# Mutating a minibinder against a helical patch of phosphoribosyl-AMP cyclohydrolase

An exposed helix poses a mixed chemical problem. Nonpolar side chains lie beside charged ones, and any polar group that a binder covers must give up its water. The site here was such a helix, with its neighbouring loops and strands, on phosphoribosyl-AMP cyclohydrolase from Lacticaseibacillus paracasei, an enzyme of histidine biosynthesis. All structures and outcomes described here were predicted by computation rather than measured.

Target sequence: MITLDWEKANGLITTVVQDATTKQVLMVAYMNQESLAKTMATGETWFWSRSRKTLWHKGATSGNIQMVKTIAVDCDADTLLVTVDPAGPACHTGHISCFYRHYPEGKDLT

Starting minibinder, 79 residues: SKESEAYMERVYRLLEKNPKNAQEIVKRMVRSLQRKEKEAKERGDEKAAKKYKQRAIDTIFAGYQYFIARGEYKGNWLQ

The two are predicted to dock like this:
Amino acid sequence: MITLDWEKANGLITTVVQDATTKQVLMVAYMNQESLAKTMATGETWFWSRSRKTLWHKGATSGNIQMVKTIAVDCDADTLLVTVDPAGPACHTGHISCFYRHYPEGKDLT
Amino acid sequence: SKESEAYMERVYRLLEKNPKNAQEIVKRMVRSLQRKEKEAKERGDEKAAKKYKQRAIDTIFAGYQYFIARGEYKGNWLQ
Repeated sequence: MITLDWEKANGLITTVVQDATTKQVLMVAYMNQESLAKTMATGETWFWSRSRKTLWHKGATSGNIQMVKTIAVDCDADTLLVTVDPAGPACHTGHISCFYRHYPEGKDLT
Repeated sequence: SKESEAYMERVYRLLEKNPKNAQEIVKRMVRSLQRKEKEAKERGDEKAAKKYKQRAIDTIFAGYQYFIARGEYKGNWLQ
């Protein structure tokens, strides 16, 4: 049984979201205990918005729900890898992944 | 915390003793704890509200661990 290191993360666990089929990294967000509990209970990703200080149900408005397939934890127990079947683009810009630009020039990854 | 881990262990053992009713047990426990949290907030008892909220979270974690270990996890199992 693995215990997550909530104390190290100050109550927020970094969460990497990956497409279960393509293995593409879609986005990174944060979960507190409540959002992880809702994710476990619903099978859909819920995050914690640090800026709005509220729970965030990914895709609730857009319909781009992320259906959870697996939840894995890193070796330090402070980061999650959540694999999903996405109903649509993960990025609000319409891109499949939020990681679509080269750093530092900003040119789109093709 | 040690209190949350001990509580989750008690819930897990309760589910092991009641496998046919495990999902309903978790659902009822979570609903009851969430109701108690709401009532505590309405009377201004923030300490009790936080306790009940944490217990509901711990109950969900224990249920998840139980169903994953048995290969029985279904996405919206508390809906």

In the starting model, the binder's third helix lay against the target helix spanning Q33 to T42. Binder K53 and Q54 made polar contacts near its beginning, while I57, I60, F61 and Y64 supplied nonpolar packing along it. The binder's C-terminal loop met the far end, around target M40, A41 and G43.

Each mutant was made from the reference, meaning the best design up to that point, and compared with it. The starting design was the first reference, and all mutations were in the binder.

## N76V and L78F

Making N76V and L78F in the C-terminal loop gave a poorer predicted binder. V76 only grazed target A41 and T42, as the asparagine had, and F78 rested on A41 like the leucine before it. Both positions therefore changed chemistry without finding new partners.

Between them, binder W77 lost its hydrogen bond to the target M40 backbone and its packing on A41. The binder's first helix gained contacts with target M1 and T3, but these apparently did not make up for the disturbed loop. Neither mutation was kept.

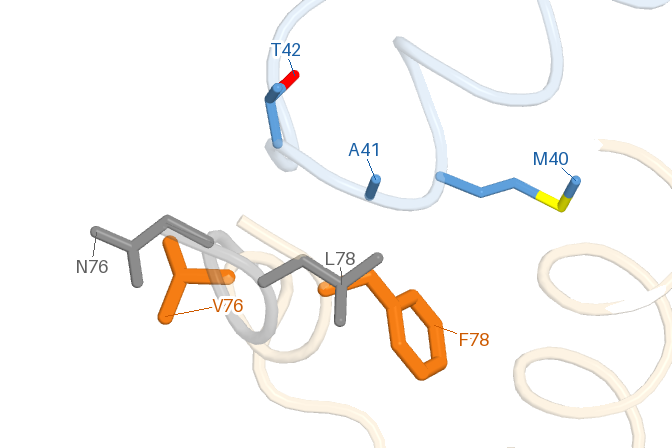
L78F and N76V beside target M40, A41 and T42, with old side chains in gray, new ones in orange and target residues in blue. Here and below, any dashes link polar atoms that lie close in one sampled model; the text goes by what most predictions agree on, which may be fewer bonds.

## Q54N and F61L

The mutant carrying Q54N and F61L, both in helix 3, came out far behind in the prediction. In the reference, Q54 hydrogen-bonded to target Q33, and the F61 ring spanned target W6, L36, A37 and M40.

The mutant could not be placed reliably on the target, so there were no new contacts to read. Asparagine has a shorter reach than glutamine, and leucine covers less surface than phenylalanine. Either could have mattered, and both mutations were dropped.

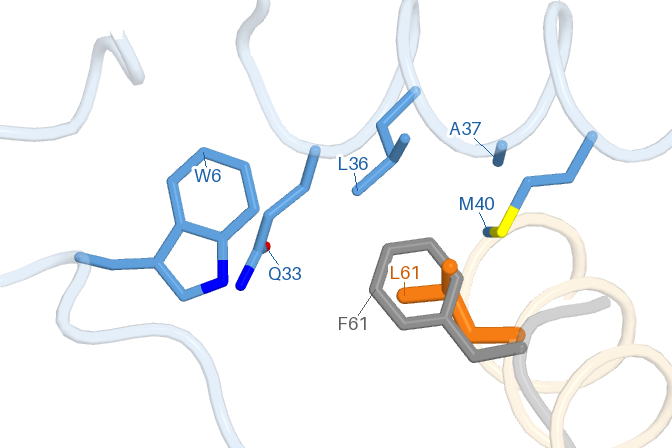
F61L with target W6, Q33, L36, A37 and M40.

## K53S and W77F

K53S in helix 3 and W77F in the loop together produced a better predicted binder. K53 had lain against target E34 and formed a salt bridge with it, whereas S53 made no lasting contact. Exposed salt bridges often contribute little, because water already solvates both charges well.

W77 had packed against target A41 and hydrogen-bonded to the M40 backbone. Phenylalanine has no side-chain donor, but F77 packed against both residues and bonded to A41 backbone to backbone. The smaller ring may have let the loop settle more comfortably, although the two mutations were not separated. Both entered the new reference.

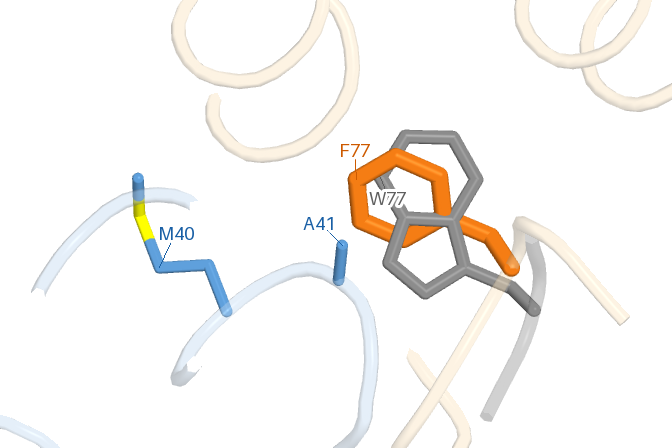
W77F next to target M40 and A41.

## I57F and Y73W

With I57F in helix 3 and Y73W in the loop, the design came out behind in the prediction. I57 had touched target Q33, E34 and A37. F57 left E34 and reached W6 and L36, while binder F61 lost its contacts with target W6, L36 and A37. This suggested that the two rings were competing for one patch.

W73 kept the tyrosine's contacts with target M40 and extended to G43 and V68, and binder N76 gained a backbone hydrogen bond with target A41. Despite those additions, the pair was discarded.

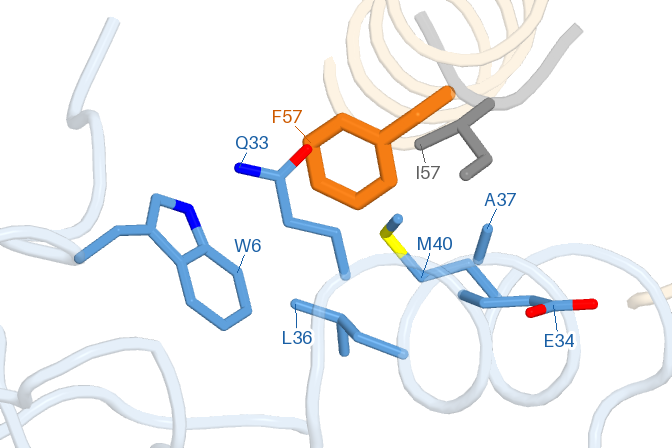
I57F among target W6, Q33, E34, L36, A37 and M40.

## I57Y and Y64V

The helix 3 mutations I57Y and Y64V made a far poorer predicted binder. I57 had sat over target Q33, E34 and A37, and Y64 against M40, but the mutant yielded no trustworthy complex. Tyrosine may have been too bulky at position 57, or valine too short at position 64 to reach the methionine. The reference stayed as it was.

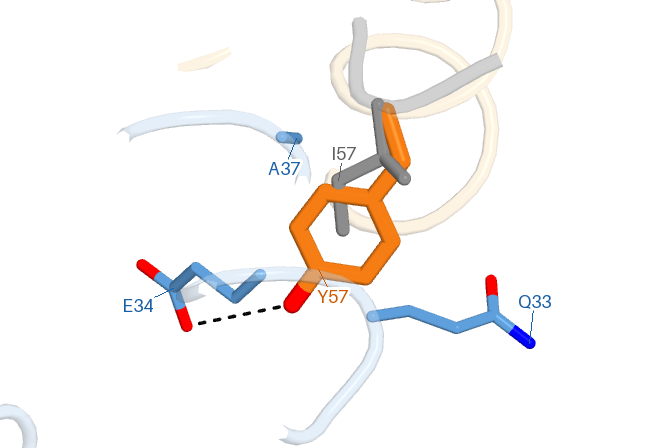
I57Y facing target Q33, E34 and A37.

## G75H

The loop mutation G75H came out about level with the reference in the prediction. Glycine had made a backbone hydrogen bond with target G43, whereas histidine merely brushed A41, T42, G43 and M67.

The neighbouring contacts rearranged. Binder Y73 gained a hydrogen bond to the target G43 backbone, and binder N76 gained backbone bonds with target A41 and T42. Meanwhile, binder F61, Y73 and N76 lost packing on target W6, M40 and T42, respectively. Gains and losses plausibly cancelled, and G75H was not carried forward.

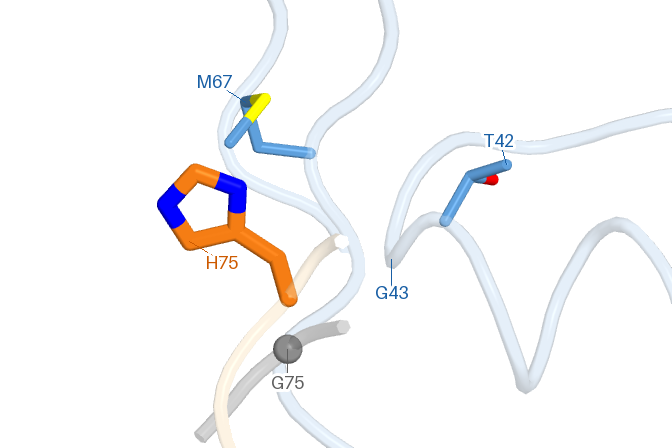
G75H near target T42, G43 and M67.

## Y64W

On its own, Y64W in helix 3 put the design far behind in the prediction. Tyrosine had packed against target M40, and with tryptophan no dependable binding arrangement emerged. Aromatic character alone was evidently not enough. The wider indole may not have fitted between the helices, though no modelled contacts could confirm this. Y64 was retained.

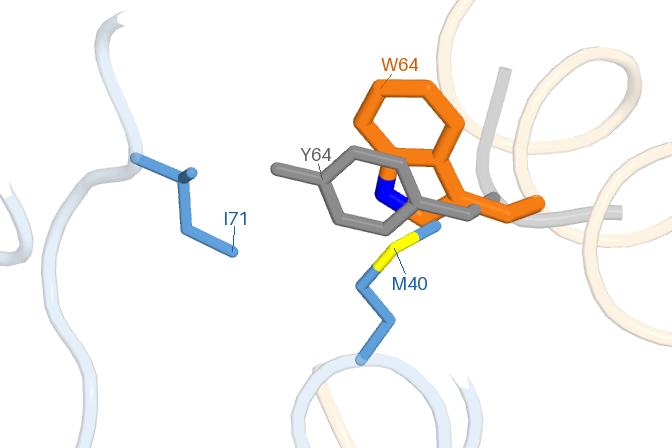
Y64W alongside target M40 and I71.

## L33F and F77M

Combining L33F in binder helix 2 with F77M in the loop left the design essentially unchanged as a predicted binder. Binder position 33 had no persistent contact with the target before or after.

M77 preserved the backbone hydrogen bond and packing with target A41, but lacked the phenylalanine's contact with M40. Binder F61 also slipped off target W6. The result suggested that position 77 did not require a ring, but neither mutation was adopted from this mutant.

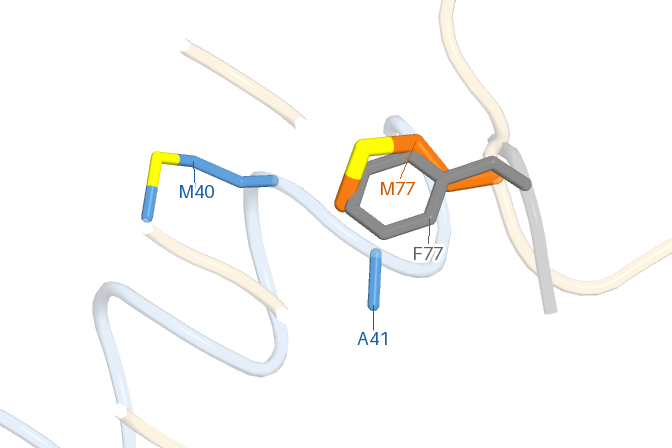
F77M beside target M40 and A41.

## F61L and G75H

F61L in helix 3, paired with G75H in the loop, gave a much poorer predicted binder. The reference had F61 across target W6, L36, A37 and M40, and G75 bonded to target G43. The mutant's position on the target was too uncertain to interpret.

Because G75H alone had been tolerated in this same reference, F61L was the likelier cause. Both mutants containing it had fallen far behind, consistent with a nonpolar patch that suits a broad, flat ring. The reference was kept.

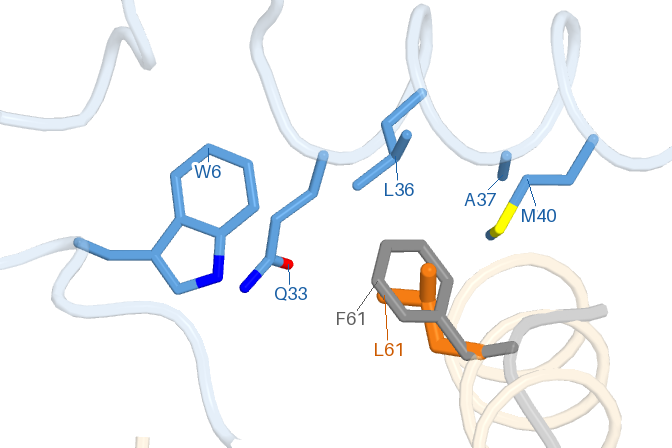
F61L shown against target W6, Q33, L36, A37 and M40.

## Y73Q

The single loop mutation Y73Q came out far behind in the prediction. Tyrosine had both packed against target M40 and hydrogen-bonded to its backbone. Glutamine can also donate hydrogen bonds, yet it held no stable contact.

The losses spread: binder F77 gave up its backbone bond and packing with target A41, and binder F61 lost target W6. New contacts between binder Q79 and target T42 did not compensate. The ring probably helped to position both its own donor and the surrounding loop. Y73Q was rejected.

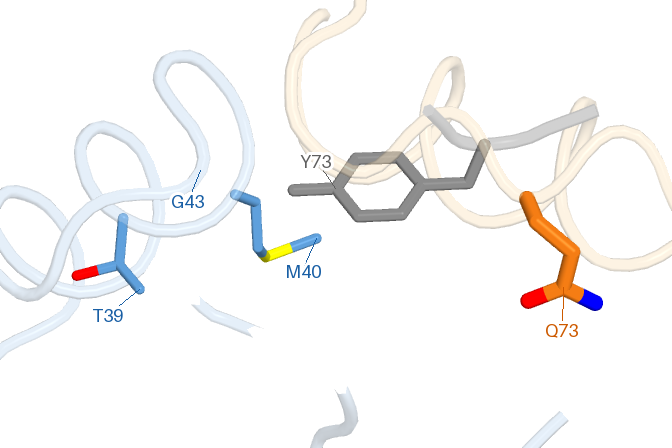
Y73Q with target T39, M40 and G43.

## K51F and F77M

K51F in helix 3 and F77M in the loop yielded a slightly better predicted binder. Neither lysine nor phenylalanine at position 51 engaged the target consistently. M77 reproduced the contacts of F77, packing against target M40 and A41 and bonding to the A41 backbone. The contacts therefore did not explain the small gain. Both mutations passed into the reference.

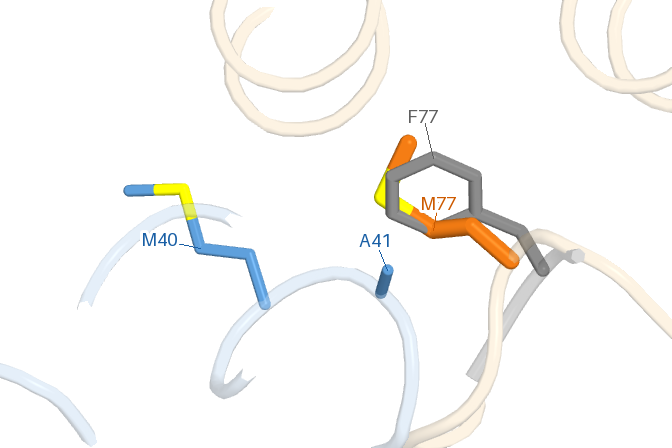
F77M next to target M40 and A41.

## M77F

Reversing the loop mutation with M77F, while keeping F51, made a poorer predicted binder. F77 retained the backbone bond and packing with target A41 but lost the methionine's contact with M40, and binder I60 lost its contact with target A41.

This comparison isolated position 77 and favored methionine in this background, perhaps because a flexible chain adapts more easily than a rigid ring. The preference need not be general, since F77M alongside L33F had made little difference. M77 stayed.

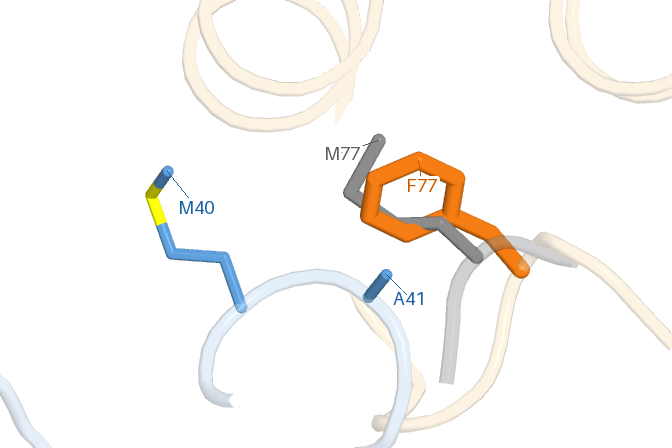
M77F by target M40 and A41.

## Y12M and G75L

Y12M in helix 1 and G75L in the loop left the mutant far behind in the prediction. Y12 had rested on target M1, and G75 had bonded to the target G43 backbone. No convincing complex was obtained after the changes.

Leucine might have hindered the loop's approach, but histidine had been tolerated there, so a strict need for glycine could not be the explanation. Losing the Y12 ring might equally have mattered. Neither mutation was kept.

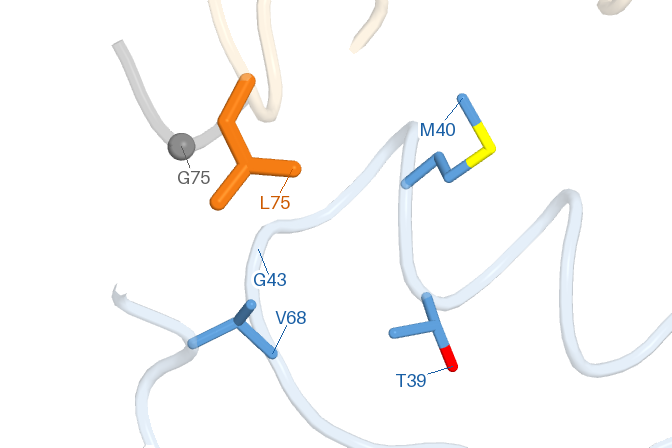
G75L near target T39, M40, G43 and V68.

## I60Y and L78H

A far poorer predicted binder resulted from I60Y in helix 3 and L78H in the loop. I60 had covered target A37 and A41, and L78 had also touched A41. The mutant gave no reliable placement from which to read contacts.

Alanines present small nonpolar surfaces that invite a close approach. Tyrosine may have crowded this region, or the more polar histidine may have matched it badly. Both mutations were set aside.

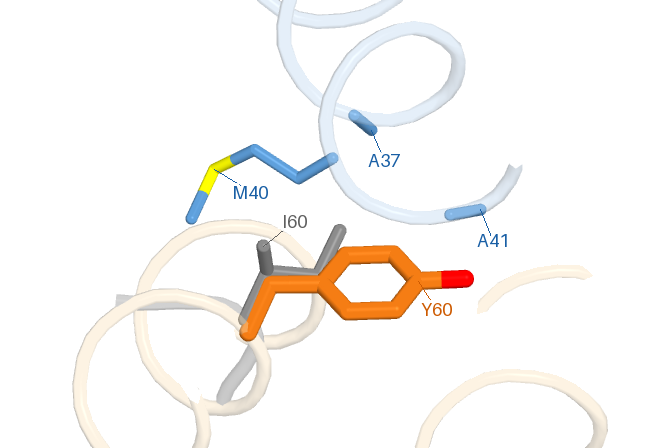
I60Y with target A37, M40 and A41, the old binder laid onto the new pose.

## Y73W

Made alone, the loop mutation Y73W came out ahead in the prediction. Like tyrosine, tryptophan packed against target M40 and hydrogen-bonded to its backbone, but it also reached G43 and V68. An indole offers a donor and a larger nonpolar face, which probably accounted for the gain.

The same contacts had appeared when Y73W accompanied I57F. That earlier setback thus pointed toward I57F, although the reference had changed in between. Y73W was kept.

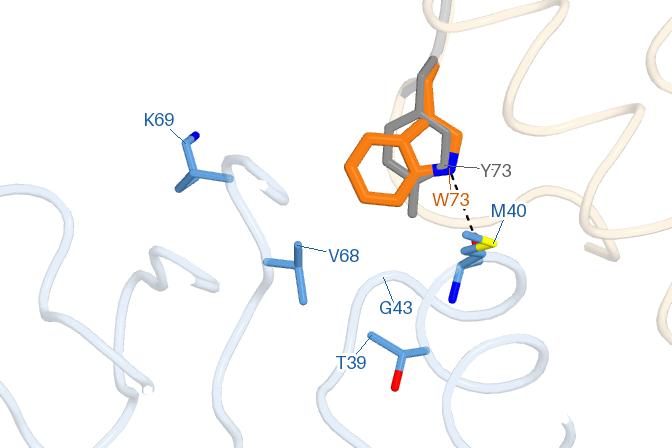
Y73W among target T39, M40, G43, V68 and K69.

## The resulting design: K51F, K53S, Y73W and W77M

The best design overall carried K51F, K53S, Y73W and W77M. It was a far better predicted binder than the starting design, and its interface was modelled with moderate confidence.

Final sequence: SKESEAYMERVYRLLEKNPKNAQEIVKRMVRSLQRKEKEAKERGDEKAAKFYSQRAIDTIFAGYQYFIARGEWKGNMLQ

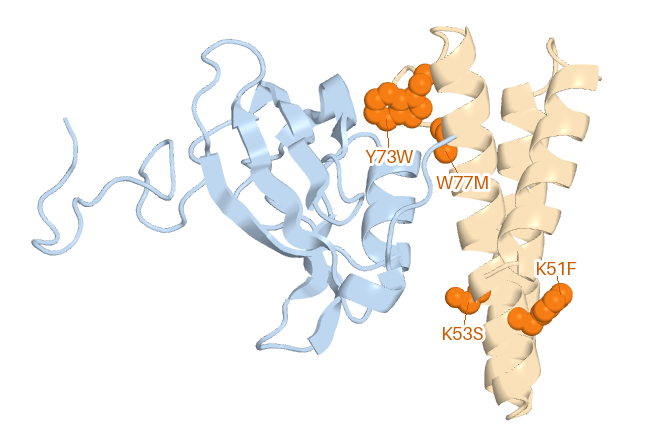
The whole final complex, with the target in pale blue, the binder in pale orange and side chains that differ from the start as orange spheres.

## What this target wants from a binder

Along helix 3, the predictions favored nonpolar side chains of closely matched size. These were phenylalanine at binder position 61 over target W6, L36, A37 and M40, tyrosine at 64 against target M40 and I71, and isoleucines at 57 and 60 around target A37. At the edges, binder Q54 bonded to target Q33, and binder Y12 and Q65 covered target M1, though none was tested alone. The salt bridge to target E34 appeared dispensable.

In the loop, the predictions favored an aromatic hydrogen-bond donor at position 73, with tryptophan ahead of tyrosine. The best design also kept backbone bonds from binder G75 to target G43 and from binder M77 to target A41, with M77 and L78 providing nonpolar cover for that alanine.

The predictions argued most directly against tryptophan at 64 and glutamine at 73, and strongly suggested avoiding leucine at 61. Aromatic residues at 57, 60 or 78 and leucine at 75 also deserve caution, although each was seen only alongside another mutation.